# Shaping a minibinder against uroporphyrin-III C-methyltransferase

Target, a bacterial uroporphyrin-III C-methyltransferase: MASFVLKRVYEQPAATDGKRILVDRLWPRGISKEKAHIDLWLKEIAPSDALRKQFHGKPDDWDAFCGAYADELTSETAQVAARELAQHLREGPVTLLYAARDEERNNAVALKIWLEKQGSLR

Starting minibinder, 93 residues: MSDYERVMALVEEFFASEEVAERYRRKFAEGEEPGAPVVDEAVELVLEFMRRKGFAKLAKKYAEDEGLADSLRYVVLDPLSKLYEEFERRRRQ

Here is the predicted structure of the unmutated complex.
């Protein structure tokens, strides 16, 4: 079964990445749009600015962050974006890009977990 | 008070200035939005403000560490987004 791959946006692009979709609210520092090889900037699915501020620097609150983010993902805007992601995954490989240094506890990881719990994204 | 709490307070103080608020309302009137590059310019002004307020070491820390620099971008984005929402609401009247 196909699943989303996660990759830091600062890692070198590879052809095996497929559709490269940025899921951060802000464009990454120091990367031009030409050099980024980002196919879609889907900022509508990113955590809200308030949520990022609330949980910044609190890695021990990971479960709470994931729960709060999951609540935000129930919005109409986020649901439209999630359906777009699911459609891309049906069409080929998809890599979700993020800027955070913590590769284990970041918004892209939380998003992937949430997407997998939705079961068949169809 | 943690470094992060101090940074949040300094950012709040920076955006409490009417001069600053008017600066960004003008940028929005010119068609700019609160994301990059607007937020990155605002971060540089915040770092300068922090240095002037006697927090040069804190400013250096948040400018030089990649993770803390990204954090500062989001702390600054919050008040910029609020100003932008207010600007958009008034424009529709």
């Amino acid at each position: 079964m196909a699943s989303f791959v996660l990759k830091r946006v600062y890692e070198q692009p590879a052809a095996t990445d497929g559709k490269r979709i940025l899921v951060d609210r802000l464009w990454p520092r120091g990367i031009s749009k030409e050099k980024a090889h980002i196919d879609l900037w889907l900022k509508e699915i990113a955590p809200s600015d308030a949520l990022r501020k609330q949980f910044h620097g609190k890695p021990d609150d990971w479960d709470a962050f994931c729960g709060a983010y999951a609540d935000e993902l129930t919005s109409e805007t986020a649901q439209v974006a999630a359906r777009e992601l699911a459609q891309h995954l049906r069409e080929g490989p998809v890599t979700l890009l993020y800027a955070a240094r913590d590769e284990e506890r970041n918004n892209a990881v939380a998003l992937k977990i949430w997407l997998e719990k939705q079961g068949s994204l169809r | 008070m943690s470094d992060y709490e101090r940074v949040m307070a300094l950012v709040e103080e920076f955006f409490a200035s009417e001069e600053v608020a008017e600066r960004y309302r003008r940028k929005f009137a010119e068609g700019e939005e609160p994301g990059a590059p607007v937020v990155d310019e605002a971060v540089e002004l915040v770092l300068e403000f922090m240095r002037r307020k006697g927090f040069a070491k804190l400013a250096k820390k948040y400018a030089e560490d990649e993770g803390l620099a990204d954090s500062l971008r989001y702390v600054v984005l919050d008040p910029l987004s609020k100003l932008y929402e207010e600007f958009e609401r008034r424009r529709r009247q």

The site on the target is largely made of loops and is rich in basic residues. It includes the loop from Asp24 to Arg29, a helix bearing Asp49, Ala50, Arg52 and Lys53, and further loop residues such as His56 and Arg101.

The binder meets it mainly through helix 5. There, Arg73, Tyr74 and Leu77 gather around target Leu26, while Glu66 pairs with target Arg8 and Arg101.

All structures and outcomes here are computed by prediction, not measured. Each round changes the parent, meaning the best design so far, and is judged against it.

## Round 1: Gly35Leu/Gly67Ala

Binder Gly35, in a loop, grazes target Leu26, and Gly67, in helix 5, grazes target Arg101. The predicted outcome is a large loss of affinity.

The variant cannot be placed reliably on the target. Either position may need the small size or backbone freedom of glycine. The parent is kept.

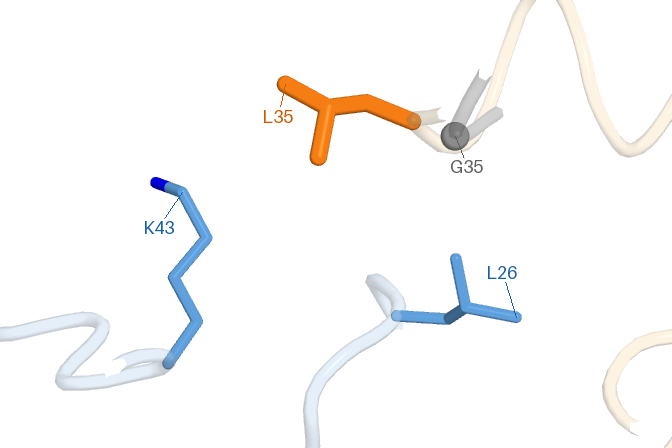
Gly35Leu near target Leu26 and Lys43, with the old side chain in gray, the new one in orange and target residues in blue. Throughout, dashed lines are the polar contacts of just the one model drawn; some don't hold up in repeat predictions, and the text doesn't count them.

## Round 2: Met8Asp

Met8, in binder helix 1, only brushes target Lys53. Met8Asp is predicted to make a far better binder, and the variant becomes the parent.

Asp8 lightly touches target Lys53 and His56. Elsewhere, binder Asp70 gains a salt bridge to target Arg52, and binder Tyr4 and Val75 settle against target Gly57 and His56 respectively, although binder Ser71 loses its hydrogen bond to that histidine. A carboxylate probably suits this basic neighborhood and helps helix 5 seat itself.

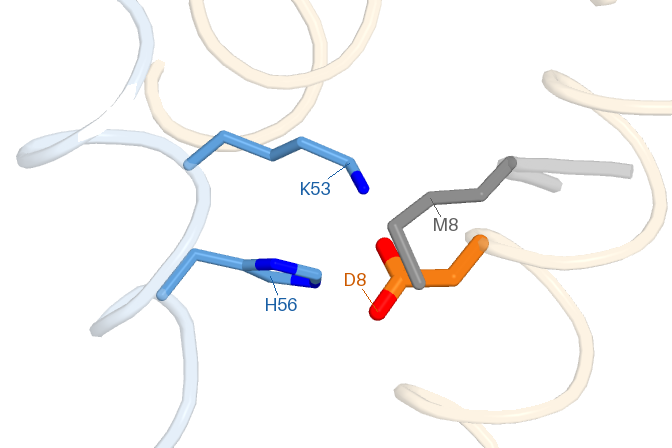
Met8Asp beside target Lys53 and His56.

## Round 3: Asp70Arg/Tyr74Leu

In helix 5, Asp70 pairs with target Arg52, while Tyr74 lies against target Arg25, Leu26 and Arg52 and hydrogen-bonds to the Leu26 backbone. When both changes are applied, contact with the target is expected to weaken sharply.

No dependable binding mode emerges. Arginine could repel target Arg52, and leucine lacks tyrosine's ring and hydroxyl, so either change could be responsible. Both are discarded.

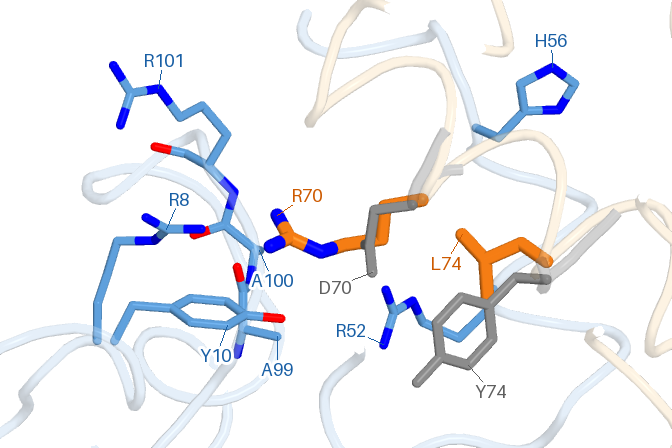
Asp70Arg/Tyr74Leu laid onto the parent's pose, with target residues including Arg52, His56 and Arg101.

## Round 4: Asp8Gln/Arg73Asp

Binder Asp8 skims target Lys53 and His56. Arg73, in helix 5, rests on target Leu26 and Arg29 and hydrogen-bonds to the backbone of target Trp27. The double change severely compromises predicted affinity.

The binder's placement becomes uncertain. Aspartate might seem a better neighbor for target Arg29, but its short side chain cannot donate the hydrogen bond. Losing the charge at position 8 may also contribute. The parent stands.

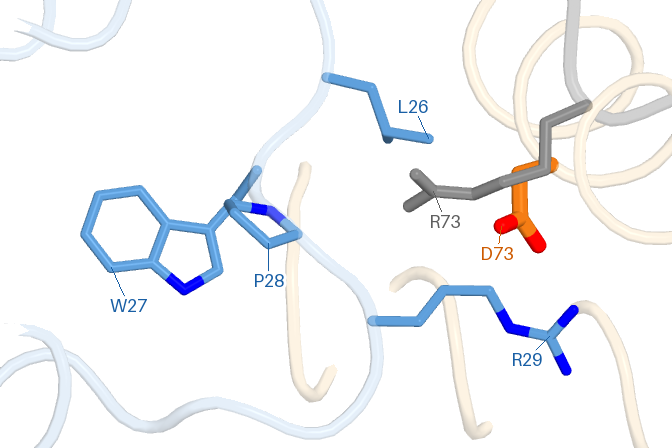
Arg73Asp beside target Leu26, Trp27, Pro28 and Arg29.

## Round 5: Tyr62Trp

Tyr62, in binder helix 4, just reaches target His56. The prediction for Tyr62Trp is essentially no change in affinity.

The tryptophan finds no lasting contact, which suggests that a larger ring has little to offer at this edge. Tyrosine stays.

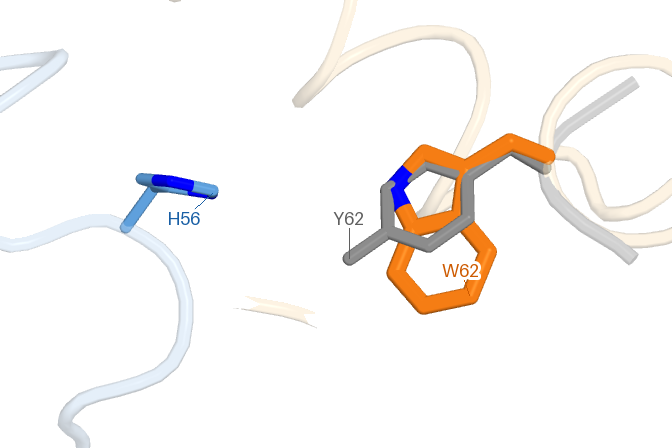
Tyr62Trp near target His56.

## Round 6: Asp8Ser/Asp70Glu

Binder Asp8 sits at the fringe of target Lys53 and His56, and Asp70 bridges to target Arg52. Together these changes make for a much worse binder in the model, and neither is kept.

Ser8 holds no stable contact, and Glu70 merely brushes target Ala99, with no salt bridge. The binder also loses packing against target His56 and Gly57 and a hydrogen bond to target Ala50. Length may matter as well as charge at position 70, though the loss of Asp8 could equally explain the result.

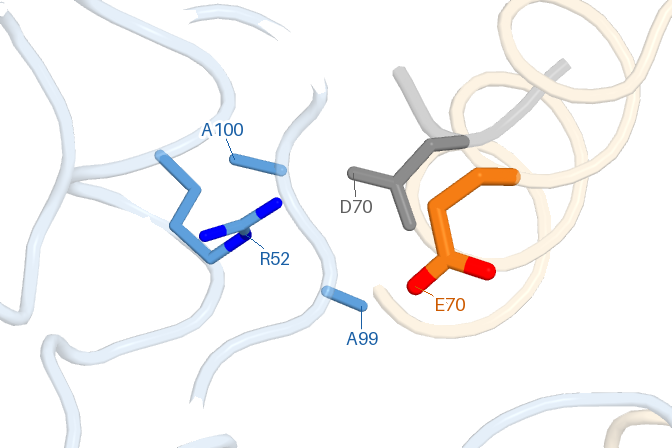
Asp70Glu with target Arg52, Ala99 and Ala100.

## Round 7: Asp40Leu

Asp40, in binder helix 3, makes glancing contact with target Arg29. With leucine there, predicted binding weakens greatly.

The model no longer settles on a trustworthy complex. The acid may offset the positive charge where target Arg29 and binder Arg73 meet, a role that needs little direct contact. Asp40 is retained.

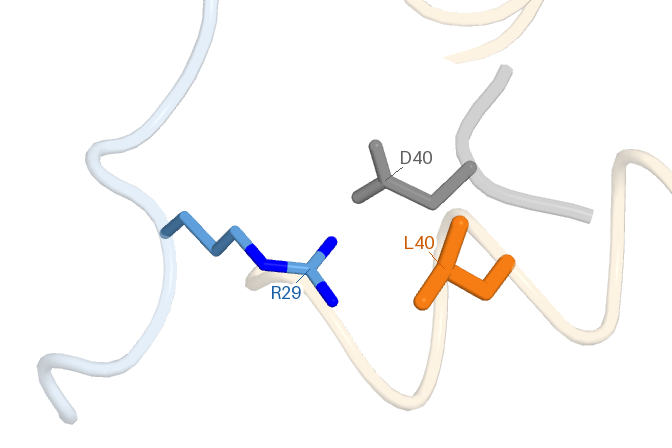
Asp40Leu near target Arg29.

## Round 8: Asp8Met/Leu68Pro

Binder Asp8 lightly touches target Lys53 and His56, whereas Leu68, in helix 5, has no regular partner on the target. The pair sharply reduces computed affinity and is dropped.

The binder shifts. Met8 leans on target Lys53, while Pro68 makes a backbone hydrogen bond to target Arg52 and meets target Trp62, Phe65 and Asn106. However, the salt bridges from binder Glu66 to target Arg8 and from binder Asp70 to target Arg52 disappear. Proline may distort helix 5, and restoring methionine probably forfeits the gain of round 2.

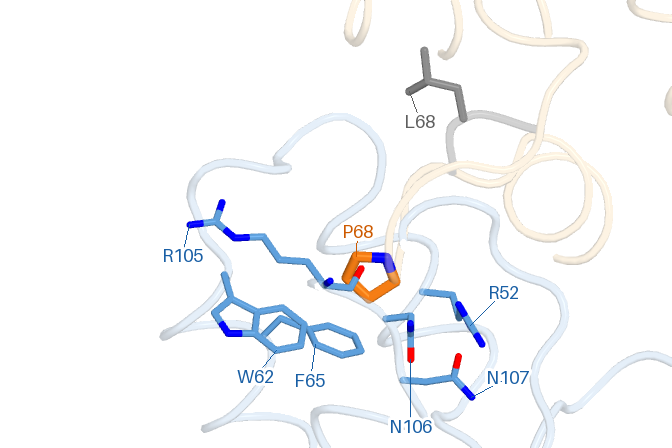
Leu68Pro, with the old binder laid onto the new pose, among target residues including Arg52, Trp62, Phe65 and Asn106.

## Round 9: Arg73Ser/Ser81Lys

Binder Arg73 holds the target loop at Leu26, Trp27 and Arg29. Ser81, farther along helix 5, hydrogen-bonds to target Asp49. The computed result is a large loss of affinity, so the parent remains.

In a shifted pose, Lys81 pairs with target Asp49, and binder Asp40 and Glu44 pair with target Arg29. Yet Ser73 scarcely reaches the loop, and binder Val39 and Leu77 lose packing against it. The new salt bridges apparently cannot replace a close fit to this loop.

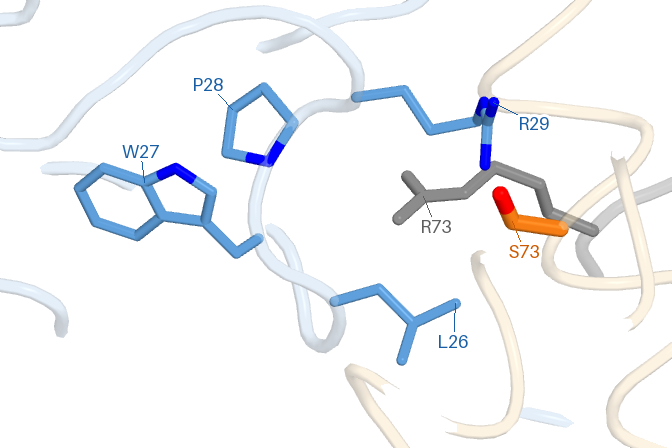
Arg73Ser beside the target loop from Leu26 to Arg29.

## Round 10: Asp78Tyr

Asp78, in helix 5, lies against target Asp49, Ala50 and Lys53 and hydrogen-bonds to the Ala50 backbone. Asp78Tyr is predicted to make a better binder and is carried forward.

Tyrosine covers the same residues without that hydrogen bond. Elsewhere, binder Pro34 gains a backbone hydrogen bond to target Arg25, and binder Asp65 a salt bridge to target Arg101. The ring plausibly offers a broader packing surface while removing a negative charge from beside target Asp49.

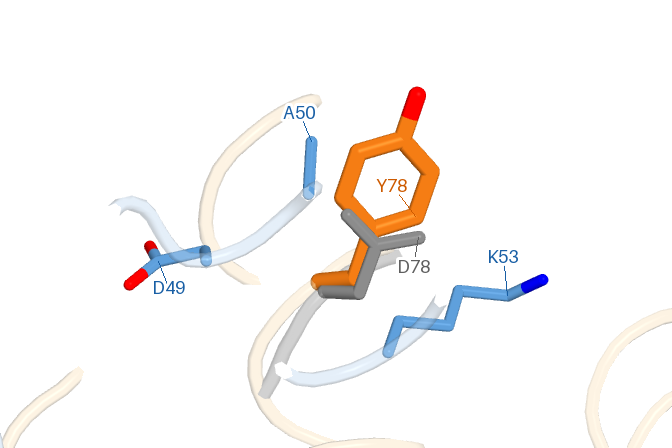
Asp78Tyr with target Asp49, Ala50 and Lys53.

## Round 11: Arg73Lys/Leu77Glu

Binder Arg73 bonds to the backbone of target Trp27, and Leu77, a helical turn away, nestles against target Arg25, Leu26 and Asp49. With both replaced, binding is expected to be far weaker.

No convincing arrangement is found. Lysine keeps the charge but not arginine's hydrogen-bonding geometry, and glutamate brings an acid close to target Leu26 and Asp49. Either could do the damage, and the parent is unchanged.

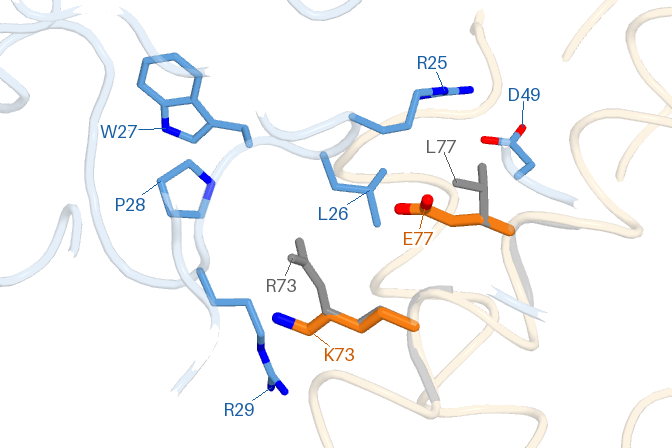
Arg73Lys/Leu77Glu laid onto the parent's pose, with target Arg25 through Arg29 and Asp49.

## Round 12: Glu12Asp

Glu12, in binder helix 1, has no persistent target contact. Shortening it to aspartate leaves predicted affinity about the same.

Asp12 grazes target Lys53, and the hydrogen bond between binder Pro34 and target Arg25 is lost. The position seems peripheral, and that bond dispensable. The change is not adopted.

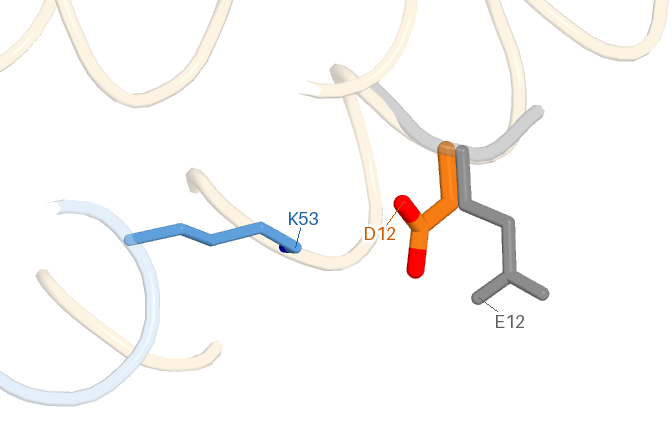
Glu12Asp near target Lys53.

## Round 13: Tyr4His

In the parent, Tyr4 of helix 1 rests against target His56 and Lys58. The predicted outcome is no appreciable change in affinity.

His4 lies against target Gly57 instead, and binder Tyr62 loses a hydrogen bond that it makes to target His56 in the parent. Position 4 appears not to require tyrosine, but with no clear gain the parent stays.

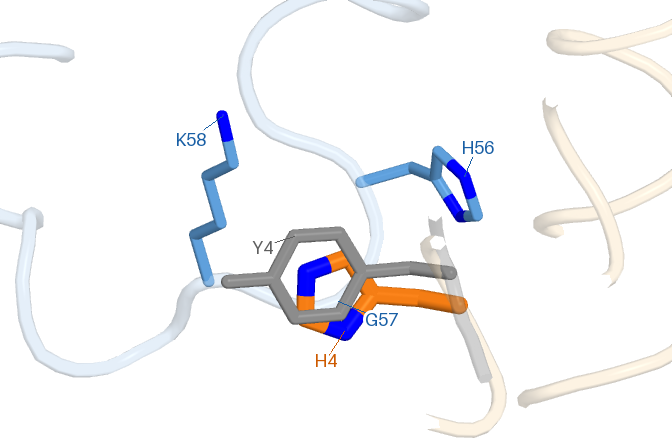
Tyr4His with target His56, Gly57 and Lys58.

## Round 14: Ala36Leu

Ala36, in binder helix 3, is in slight contact with target Leu26 and Trp27. Ala36Leu makes for a far worse binder in the prediction and is set aside.

Leucine presses on target Trp27, while binder Pro34 loses its bond to target Arg25. That same loss was tolerated in round 12, so the contacts alone do not explain the result. Crowding of the target loop is one possibility.

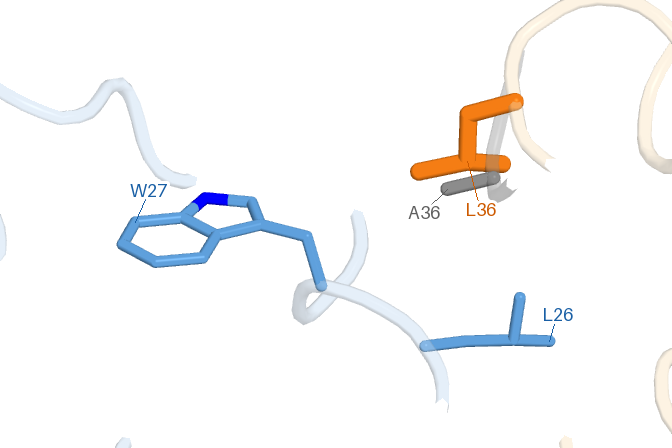
Ala36Leu beside target Leu26 and Trp27.

## Round 15: Tyr4Ser/Ser71Glu

Binder Tyr4 and Ser71, from helices 1 and 5, both lean on target His56, and Tyr4 also meets target Lys58. When both changes are applied, modelled binding strengthens, and the variant becomes the parent.

Ser4 and Glu71 each keep contact with target His56, while binder Asp65 loses its salt bridge to target Arg101. Another acid may suit this basic site, and a smaller residue at position 4 may give it room, but neither change is tested alone.

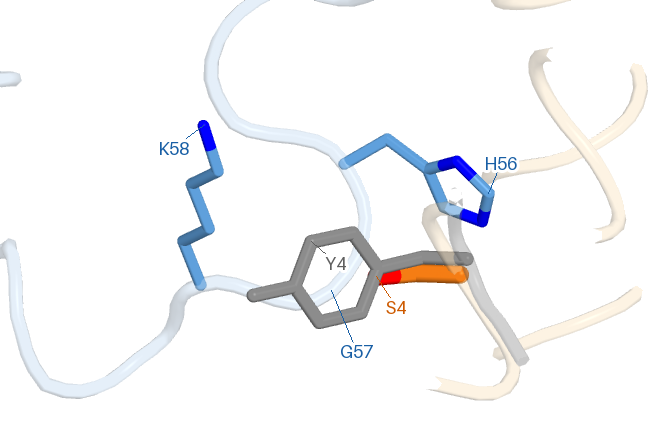
Tyr4Ser with target His56, Gly57 and Lys58.

## Round 16: Asp70Ala/Arg73Gly

Binder Asp70 pairs with target Arg52, and Arg73 engages target Leu26, Trp27 and Arg29. Trimming both side chains heavily compromises predicted affinity, so the parent is retained.

Ala70 loses steady contact, and Gly73 only skims target Leu26. Other binder acids form salt bridges with target Arg29 and Arg101, but these apparently fail to replace the missing interactions. Glycine may also destabilize helix 5.

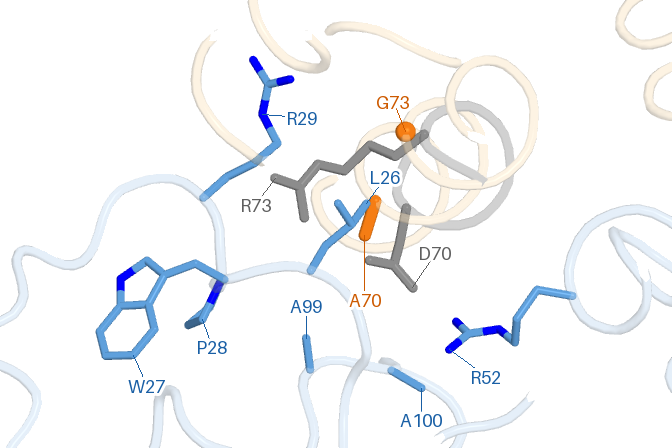
Asp70Ala/Arg73Gly with target residues including Leu26, Trp27, Arg29 and Arg52.

## Round 17: Tyr62His/Ser81Met

Binder Tyr62 now lies against target His56 and hydrogen-bonds to it, while Ser81 hydrogen-bonds to target Asp49. The predicted outcome is a loss of affinity, and neither change is kept.

His62 makes no sustained contact, Met81 touches target Asp49 without a hydrogen bond, and binder Val7 loses its packing against target His56. The missing polar interactions are a likely cause, though their shares cannot be separated.

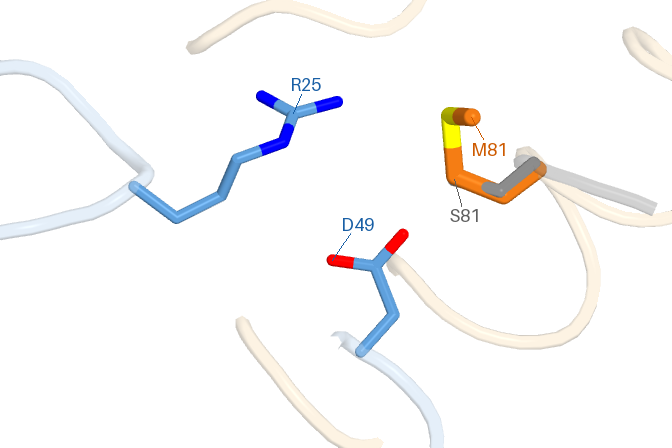
Ser81Met near target Arg25 and Asp49.

## The best design and what the target favors

The best design overall comes from round 15: MSDSERVDALVEEFFASEEVAERYRRKFAEGEEPGAPVVDEAVELVLEFMRRKGFAKLAKKYAEDEGLADELRYVVLYPLSKLYEEFERRRRQ

It carries Tyr4Ser/Met8Asp/Ser71Glu/Asp78Tyr, has a confidently modelled interface, and is predicted to bind far better than the starting design.

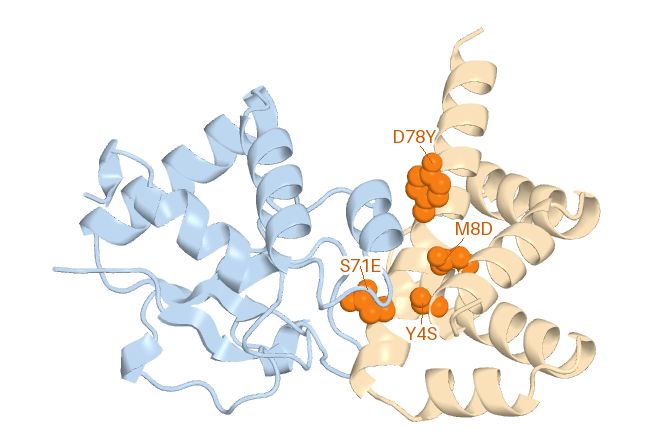
The whole final complex, with the target in pale blue, the binder in pale orange and side chains that differ from the start as orange spheres.

The predictions favor an interface carried by binder helix 5. Arg73 and Tyr74 supply large side chains that both cover the target's Leu26 loop and hydrogen-bond to its backbone, with nonpolar Leu77 alongside. Acidic Glu66 pairs with target Arg8 and Arg101, acidic Asp70 with target Arg52, and the small hydroxyl side chain of Ser81 with target Asp49. These preferences rest on contacts and, where tested, paired changes, so their individual weights are uncertain.

Single changes give firmer support for aspartate at binder positions 8 and 40, tyrosine at 78 and a small residue at 36. Around target His56, the predictions favor binder Ser4 and Glu71 together, joined by Val7, Asp8, Tyr62 and Val75.

They argue against removing the binder's acids at 8, 40 and 70, adding bulk at 36, putting proline or further glycine into helix 5, and trading the close fit on the target's Leu26 loop for extra salt bridges.